Scientist: This site mixes acidic and basic side chains with small nonpolar patches, spread over helices and loops. How does a binder cover such a surface without stranding charges away from water? The target is a putative bacterial pterin-4-alpha-carbinolamine dehydratase, and the binder is a nanobody, numbered sequentially rather than by an antibody scheme.

Target: MQLTEEQINELLRGHPDWARNGDGIERTFEFGSFVAAFGFMSSVALISENLFHHPEWRNVYGTVQIRITDHDAGGISTNDLAWIERVDALL

Starting nanobody: QVQLVESGGGLVRTGGSLRLSCAASGSTSNILVMKWYRQAPGLQREWIATIYRSGRIKYASSVEGRFTGSRENEETVYLYLNNLEPEDTAVYYCEVFDEKTLEYYWGQGTQVTVSS

The predicted pose of the binder on its target:
Amino acid sequence: MQLTEEQINELLRGHPDWARNGDGIERTFEFGSFVAAFGFMSSVALISENLFHHPEWRNVYGTVQIRITDHDAGGISTNDLAWIERVDALL
Amino acid sequence: QVQLVESGGGLVRTGGSLRLSCAASGSTSNILVMKWYRQAPGLQREWIATIYRSGRIKYASSVEGRFTGSRENEETVYLYLNNLEPEDTAVYYCEVFDEKTLEYYWGQGTQVTVSS
């Protein structure tokens, strides 16, 4: 279910490392090595497959840029919230 | 099913301190994160802090430096409220996210009242 603007604002207040950009929510992660970055991405891939909700992402060495949105809902949804909760808990 | 019980609220004077606790029971093996919120009369719930399984804690800017969270174990967290002000008067709730069911659970809350 798509979130309202107020719900999105409350989500972001509860997840200060994530930021809205258009119809998605984004975060950049920095790791000290490619191996650490890839290990994190592998964990995110498992979470994503478990929820059947997958991010757009880019990795260069220790940097991982992630964007999550719900294309079926046409924006930020409760599926994105569940996904963000699982990913933030990895750290 | 997860049940949550908040406790430790009460009446304190401005500048006082309280320790709140949140205890989860039931099917708790899949609790991923525990959060603190508060709700003052007539206002929307306000996020206060998130306590991750790793022990990492994040705070809302409105309470940073005054409130300190901690996690005793996977089912129990605390929130230490210091230098309390009348605007901190609210019912304080904890929330858990169950990573298996993907559901949120809330407690009934504990009242904190700060008098001048």

Colleague: Every structure and outcome here is a computed prediction, with no experiment to confirm it. Each trial is compared with the incumbent, the best design so far.

Scientist: What does Y104H do in the nanobody's CDR3?

Colleague: The modelled interaction gets much weaker. Tyr104 lies against the target's Leu81 and Glu85 and hydrogen-bonds to Glu85. With histidine there is no reliable pose, perhaps because the smaller ring cannot do both jobs.

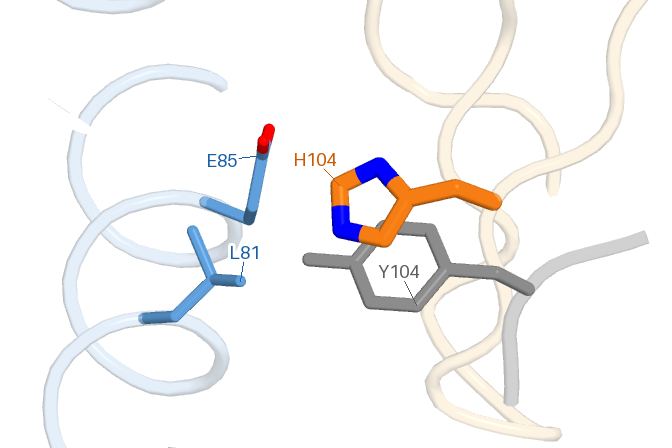
Y104H beside Leu81 and Glu85, with the old side chain gray, the new one orange and target residues blue. The close-ups each come from a single predicted structure, whose polar contacts are dashed; only those that persist from model to model count as bonds in the text.

Scientist: And Y52G, in CDR2?

Colleague: It weakens the modelled interaction. Tyr52 rests on the target's Asp88. Glycine removes that surface and may loosen the loop, and the binder's placement becomes uncertain.

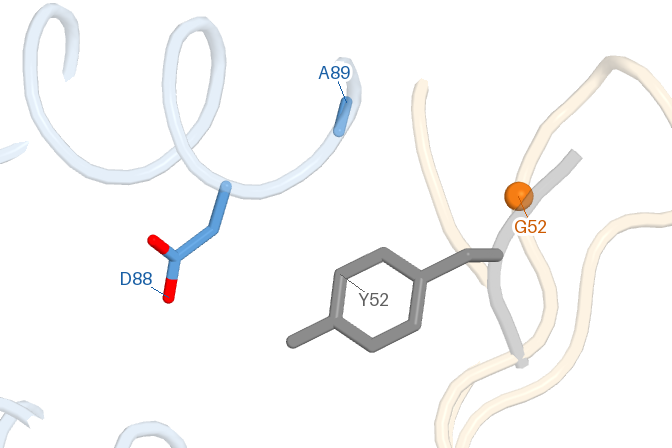
Y52G near the target's Asp88 and Ala89.

Scientist: What about Y104E?

Colleague: The modelled interaction is far weaker, with no dependable pose. Glutamate gives up the ring and would bring a negative charge up to the target's Glu85, a likely repulsion.

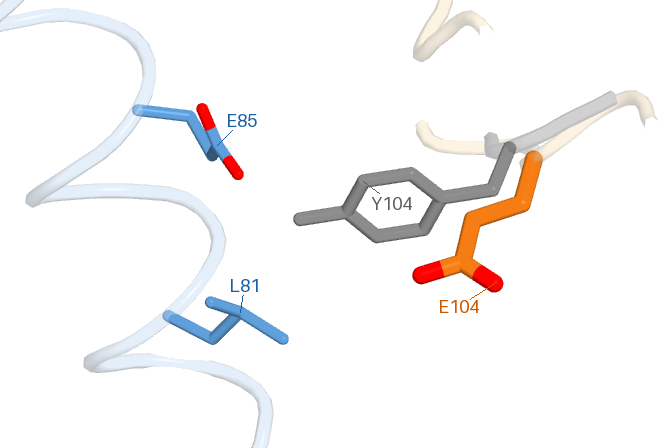
Y104E, laid onto the earlier pose, with the target's Leu81 and Glu85.

Scientist: How does S54I fare in CDR2?

Colleague: The modelled interaction is about the same. Ser54 hydrogen-bonds to the backbone of the target's Leu91, whereas isoleucine finds no lasting partner. Possibly in compensation, the binder's Arg56 bonds to the backbone of Asp88 and its Leu32 meets Glu85. Serine stays.

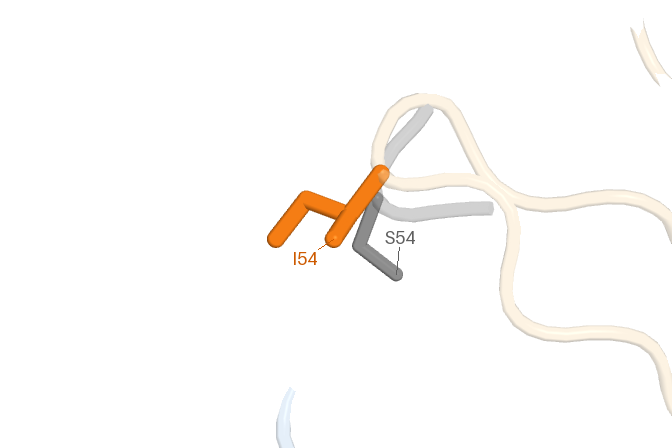
S54I, with the old binder laid onto the new pose and no target residue close enough to draw.

Scientist: And something bulkier there, S54W?

Colleague: The modelled interaction hardly changes. Tryptophan also stays clear of the target, while contacts shuffle elsewhere: the binder's Leu32 trades Ala89 for Glu85, Leu102 reaches Thr78, Tyr104 stops packing on Glu85, and Glu95 nears the like-charged Glu10. Serine's bond seems dispensable, but the starting design remains the incumbent.

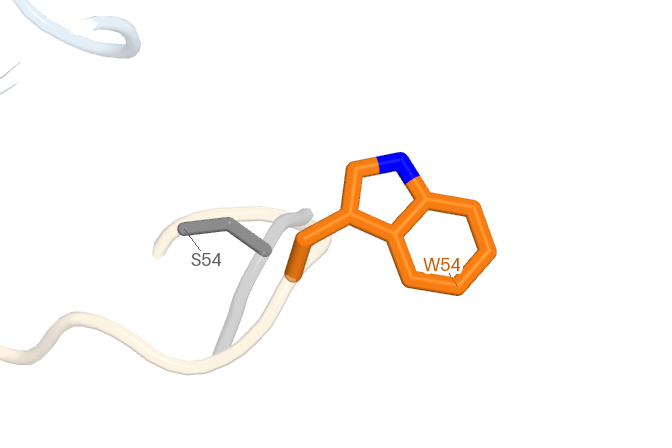
S54W, with the old binder laid onto the new pose and no target residue within drawing range.

Scientist: What if R56N in CDR2 comes together with Y104N?

Colleague: The modelled interaction weakens sharply, and no clear pose emerges. Arg56 only grazes the target's Leu91, so I suspect the loss of Tyr104's ring, though this trial cannot separate the edits.

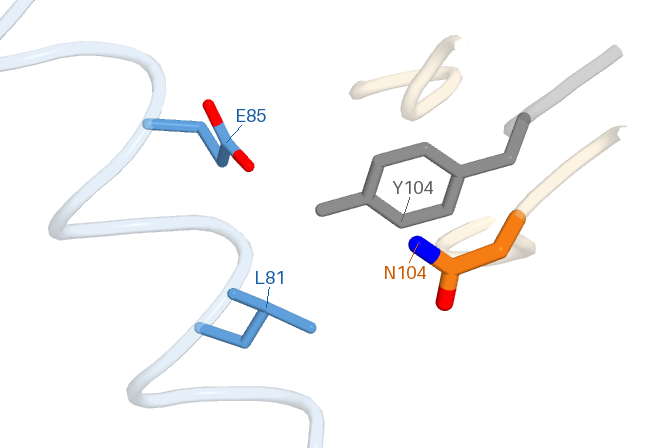
Y104N beside the target's Leu81 and Glu85.

Scientist: How about T50R in CDR2 with F97M in CDR3?

Colleague: That pair gives a much weaker modelled interaction and an uncertain pose. Thr50 just brushes the target's Gly14, while Phe97 covers Ala82 and Glu85. Arginine could crowd the former spot, or flexible methionine could cover the latter poorly.

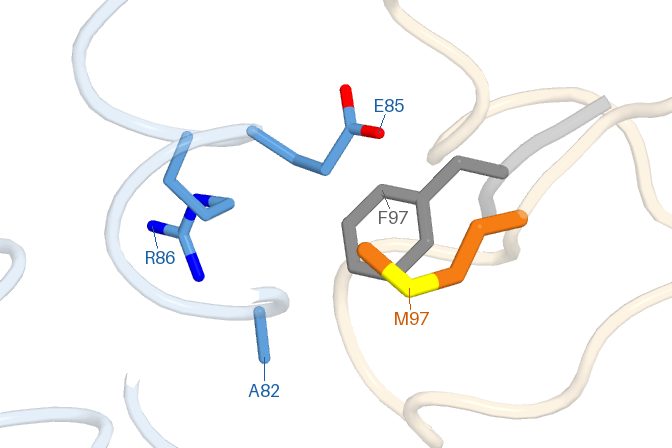
F97M, laid onto the earlier pose, with the target's Ala82, Glu85 and Arg86.

Scientist: What happens with L102E in CDR3?

Colleague: The modelled interaction gets stronger, and this becomes the incumbent. Leu102 sits against the target's Leu51, which glutamate scarcely reaches, and the binder's Lys35 gains a hydrogen bond to the backbone of Gly14. Glutamate may suit a wet edge near the target's Arg86, but no salt bridge from it appears, so the contacts explain little.

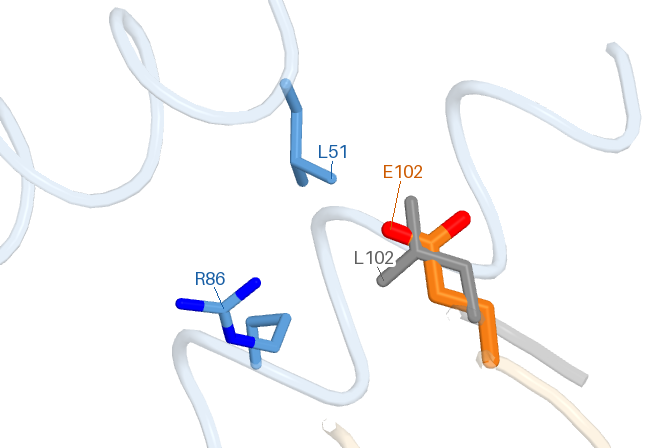
L102E with the target's Leu51 and Arg86.

Scientist: With Glu102 in place, what does F97Y do?

Colleague: It strengthens the modelled interaction and is carried forward. Phenylalanine contacts the target's Ala82 and Glu85, and tyrosine retains only Glu85. The hydroxyl may make the ring more comfortable in polar surroundings, although no new hydrogen bond accounts for the gain.

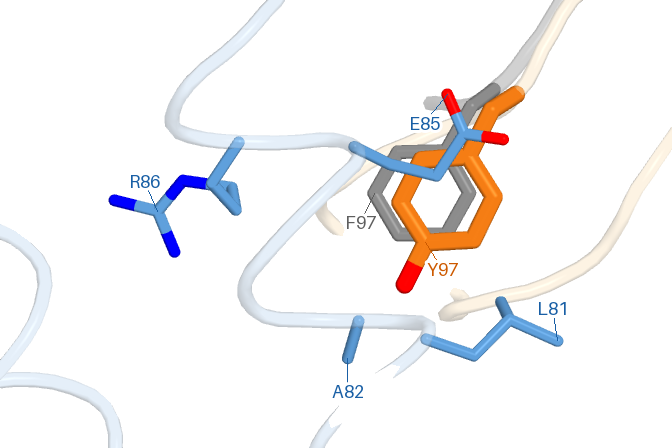
F97Y among the target's Leu81, Ala82, Glu85 and Arg86.

Scientist: And tyrosines elsewhere in CDR3, E99Y with E102Y?

Colleague: The modelled interaction becomes far weaker, without a trustworthy pose. Glu99 lies along the target's Arg86 and forms a salt bridge that tyrosine cannot make. That is a plausible cause, but Glu102, at the fringe by Leu51, loses its charge too.

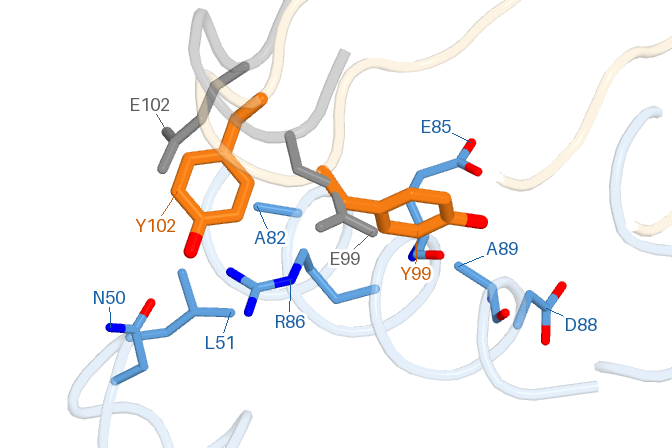
E99Y and E102Y, laid onto the earlier pose, with target residues including Leu51, Glu85 and Arg86.

Scientist: What comes of R56K with Y104L?

Colleague: A much weaker modelled interaction. Lys56 loses arginine's faint touch on the target's Leu91. Leu104 still meets Leu81 but gives up both the packing and the hydrogen bond with Glu85. The binder's Tyr37 now touches Gly14, and its Glu95 comes near Glu85, a potentially repulsive pairing.

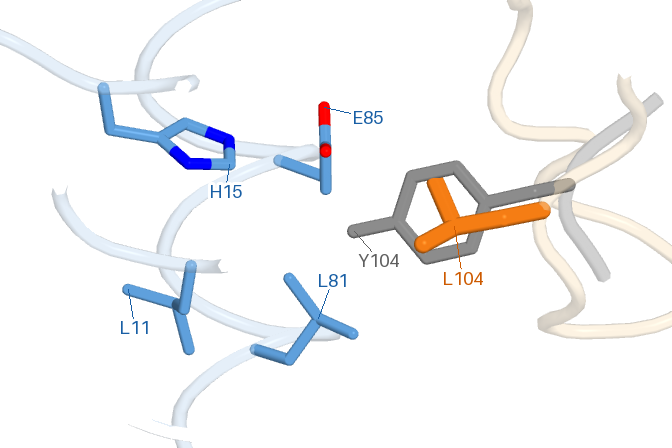
Y104L with the target's Leu11, His15, Leu81 and Glu85.

Scientist: And R56K paired with Y52L?

Colleague: Here the modelled interaction is also much weaker, and the pose is unresolved. In the incumbent, Tyr52 leans on the target's Leu91, which Arg56 only skims. Leucine may be a poor substitute for a flat ring, but either edit could contribute.

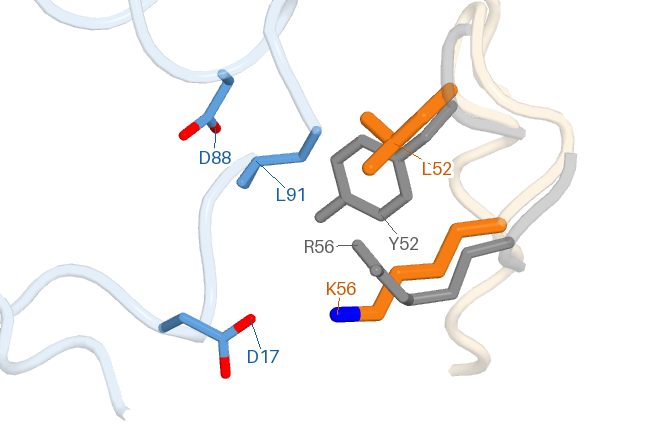
Y52L and R56K, laid onto the earlier pose, with the target's Asp17, Asp88 and Leu91.

Scientist: What does Y52T do by itself?

Colleague: It greatly weakens the modelled interaction, leaving no convincing pose. Threonine has a hydroxyl but is probably too short to replace tyrosine against the target's Leu91. Taken with glycine, this suggests the position needs the large ring.

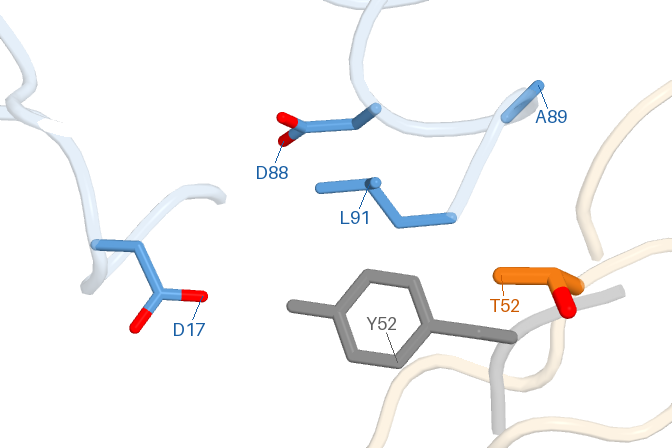
Y52T with the target's Asp17, Asp88, Ala89 and Leu91.

Scientist: And Y104L alone?

Colleague: The modelled interaction gets far weaker, so this edit is damaging without R56K. Leucine hardly reaches the target's Glu85 and here loses Leu81 as well. The binder's Tyr37 again meets Gly14, and Glu95 again approaches Glu85. Nonpolar bulk alone apparently cannot stand in for tyrosine.

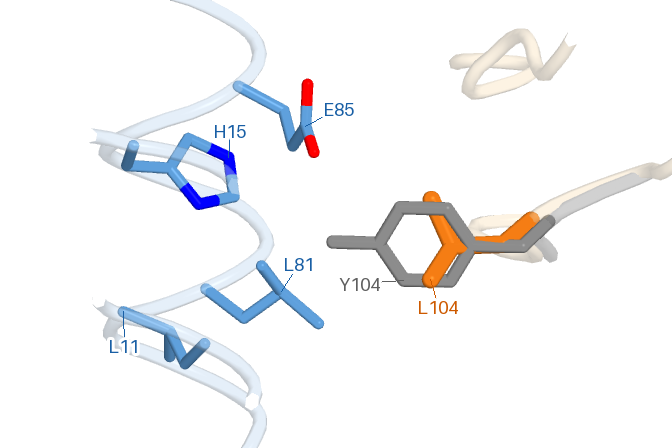
Y104L near the target's Leu11, His15, Leu81 and Glu85.

Scientist: How does Y97H compare?

Colleague: Its modelled interaction is much weaker, and the binder has no settled placement. Tyr97 covers the target's Glu85, and histidine's smaller, more polar ring presumably does that less well.

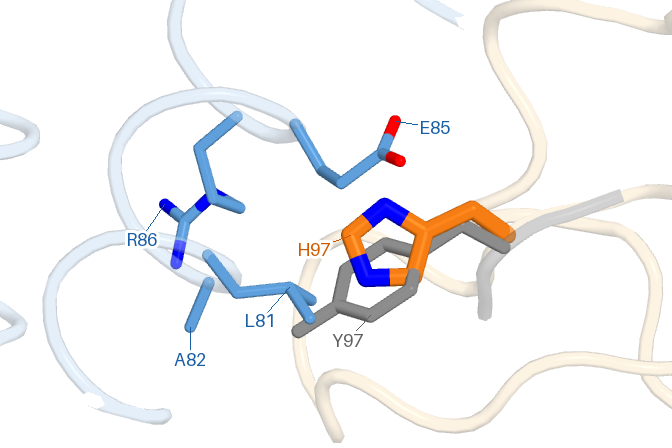
Y97H, laid onto the earlier pose, with the target's Leu81, Ala82, Glu85 and Arg86.

Scientist: What about R53I in CDR2?

Colleague: The modelled interaction weakens a great deal, with no reliable pose. Arg53 hydrogen-bonds to the target's Leu91, backbone to backbone. Isoleucine could in principle do so too, so the contact leaves this unexplained. Branching beside the backbone might disturb the loop.

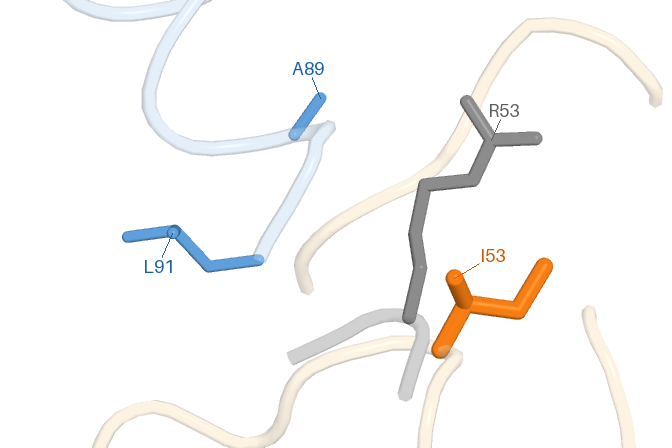
R53I, laid onto the earlier pose, with the target's Ala89 and Leu91.

Scientist: And a positive charge in CDR3, Y97R?

Colleague: The result is a far weaker modelled interaction. Arginine might seem a natural partner for the target's Glu85, yet tyrosine's packing there gives way to an uncertain pose. A broad ring seems to matter more than opposite charge, and the target's nearby Arg86 may repel it.

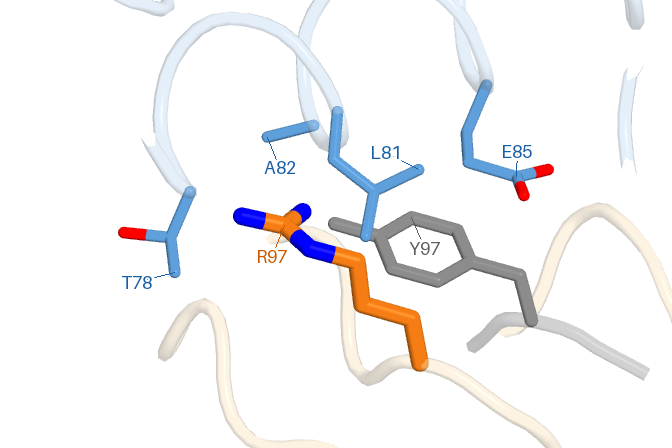
Y97R with the target's Thr78, Leu81, Ala82 and Glu85.

Scientist: What do L32K in CDR1 and R53W do together?

Colleague: The modelled interaction gets stronger, and both enter the incumbent. Leu32 has no persistent contact by this stage, whereas Lys32 lies against the target's Ala89. Trp53 keeps the backbone bond to Leu91, which suggests arginine's charge is not essential. The binder's Tyr52 regains Asp88, while Lys35 loses its salt bridge to Glu85. Neither edit can be credited alone.

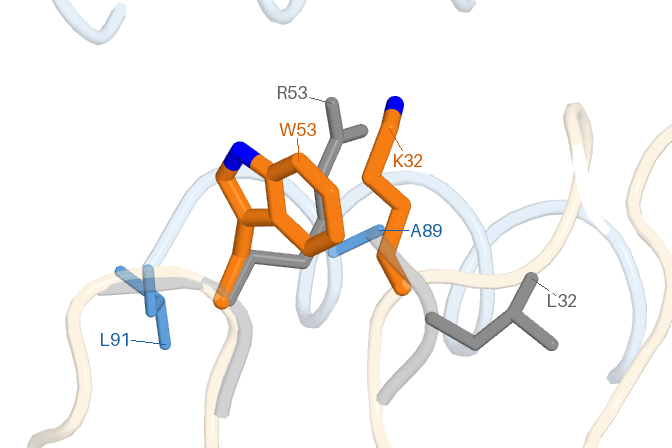
R53W and L32K with the target's Ala89 and Leu91.

Scientist: And K32R from there?

Colleague: The modelled interaction is essentially unchanged. Arginine rests on the target's Ala89 just as lysine does, probably because both offer a long carbon stem with a charged tip that can stay in water. Lysine is kept.

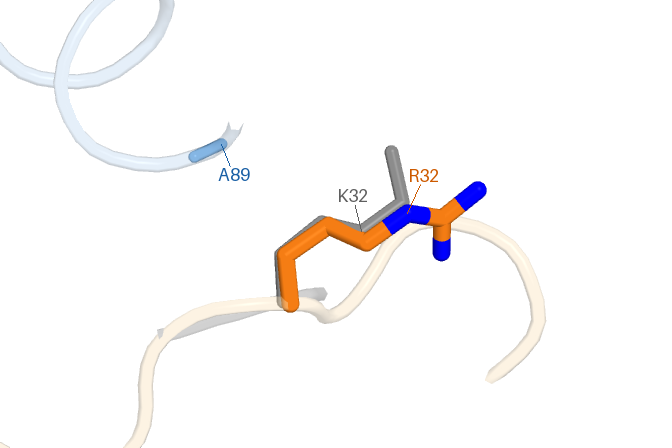
K32R beside the target's Ala89.

Scientist: Which design comes out best overall?

Colleague: The one carrying L32K, R53W, F97Y and L102E. Its modelled interaction is far stronger than the starting design's, and its interface is predicted with confidence.

Final nanobody: QVQLVESGGGLVRTGGSLRLSCAASGSTSNIKVMKWYRQAPGLQREWIATIYWSGRIKYASSVEGRFTGSRENEETVYLYLNNLEPEDTAVYYCEVYDEKTEEYYWGQGTQVTVSS

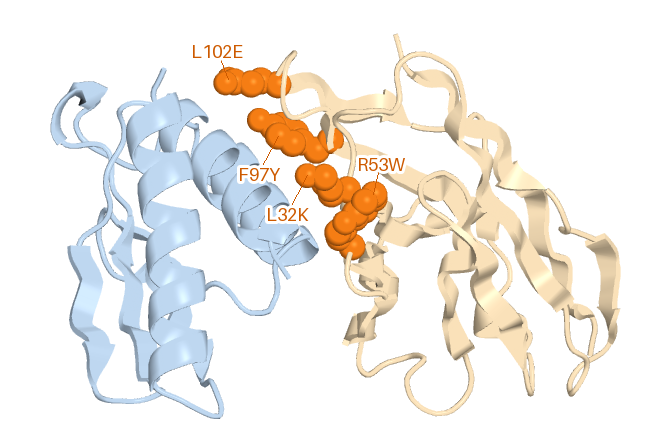
The whole final complex, with the target pale blue, the binder pale orange and side chains that differ from the start as orange spheres.

Scientist: So what does this target want from a binder?

Colleague: The predictions favor tyrosines at binder positions 104, 97 and 52. Tyr104 covers the target's Leu81 and Glu85 and hydrogen-bonds to Glu85, Tyr97 also lies on Glu85, and Tyr52 spans Asp88 and Leu91.

Around them, the binder's Glu99, Lys58 and Arg45 form predicted salt bridges with Arg86, Asp17 and Glu10 respectively. Its Lys35 and Trp47 hold the stretch from Gly14 to Pro16, and the backbone at 53 and 54 bonds to Leu91. These contacts are not tested in isolation. Glutamate is favored over leucine at 102, lysine or arginine serves at 32 alongside Trp53, and 54 tolerates bulk.

The predictions argue against isoleucine at 53, against swapping both CDR3 glutamates for tyrosine, and above all against replacing the three key tyrosines with smaller, aliphatic or charged side chains, even when the charge looks complementary.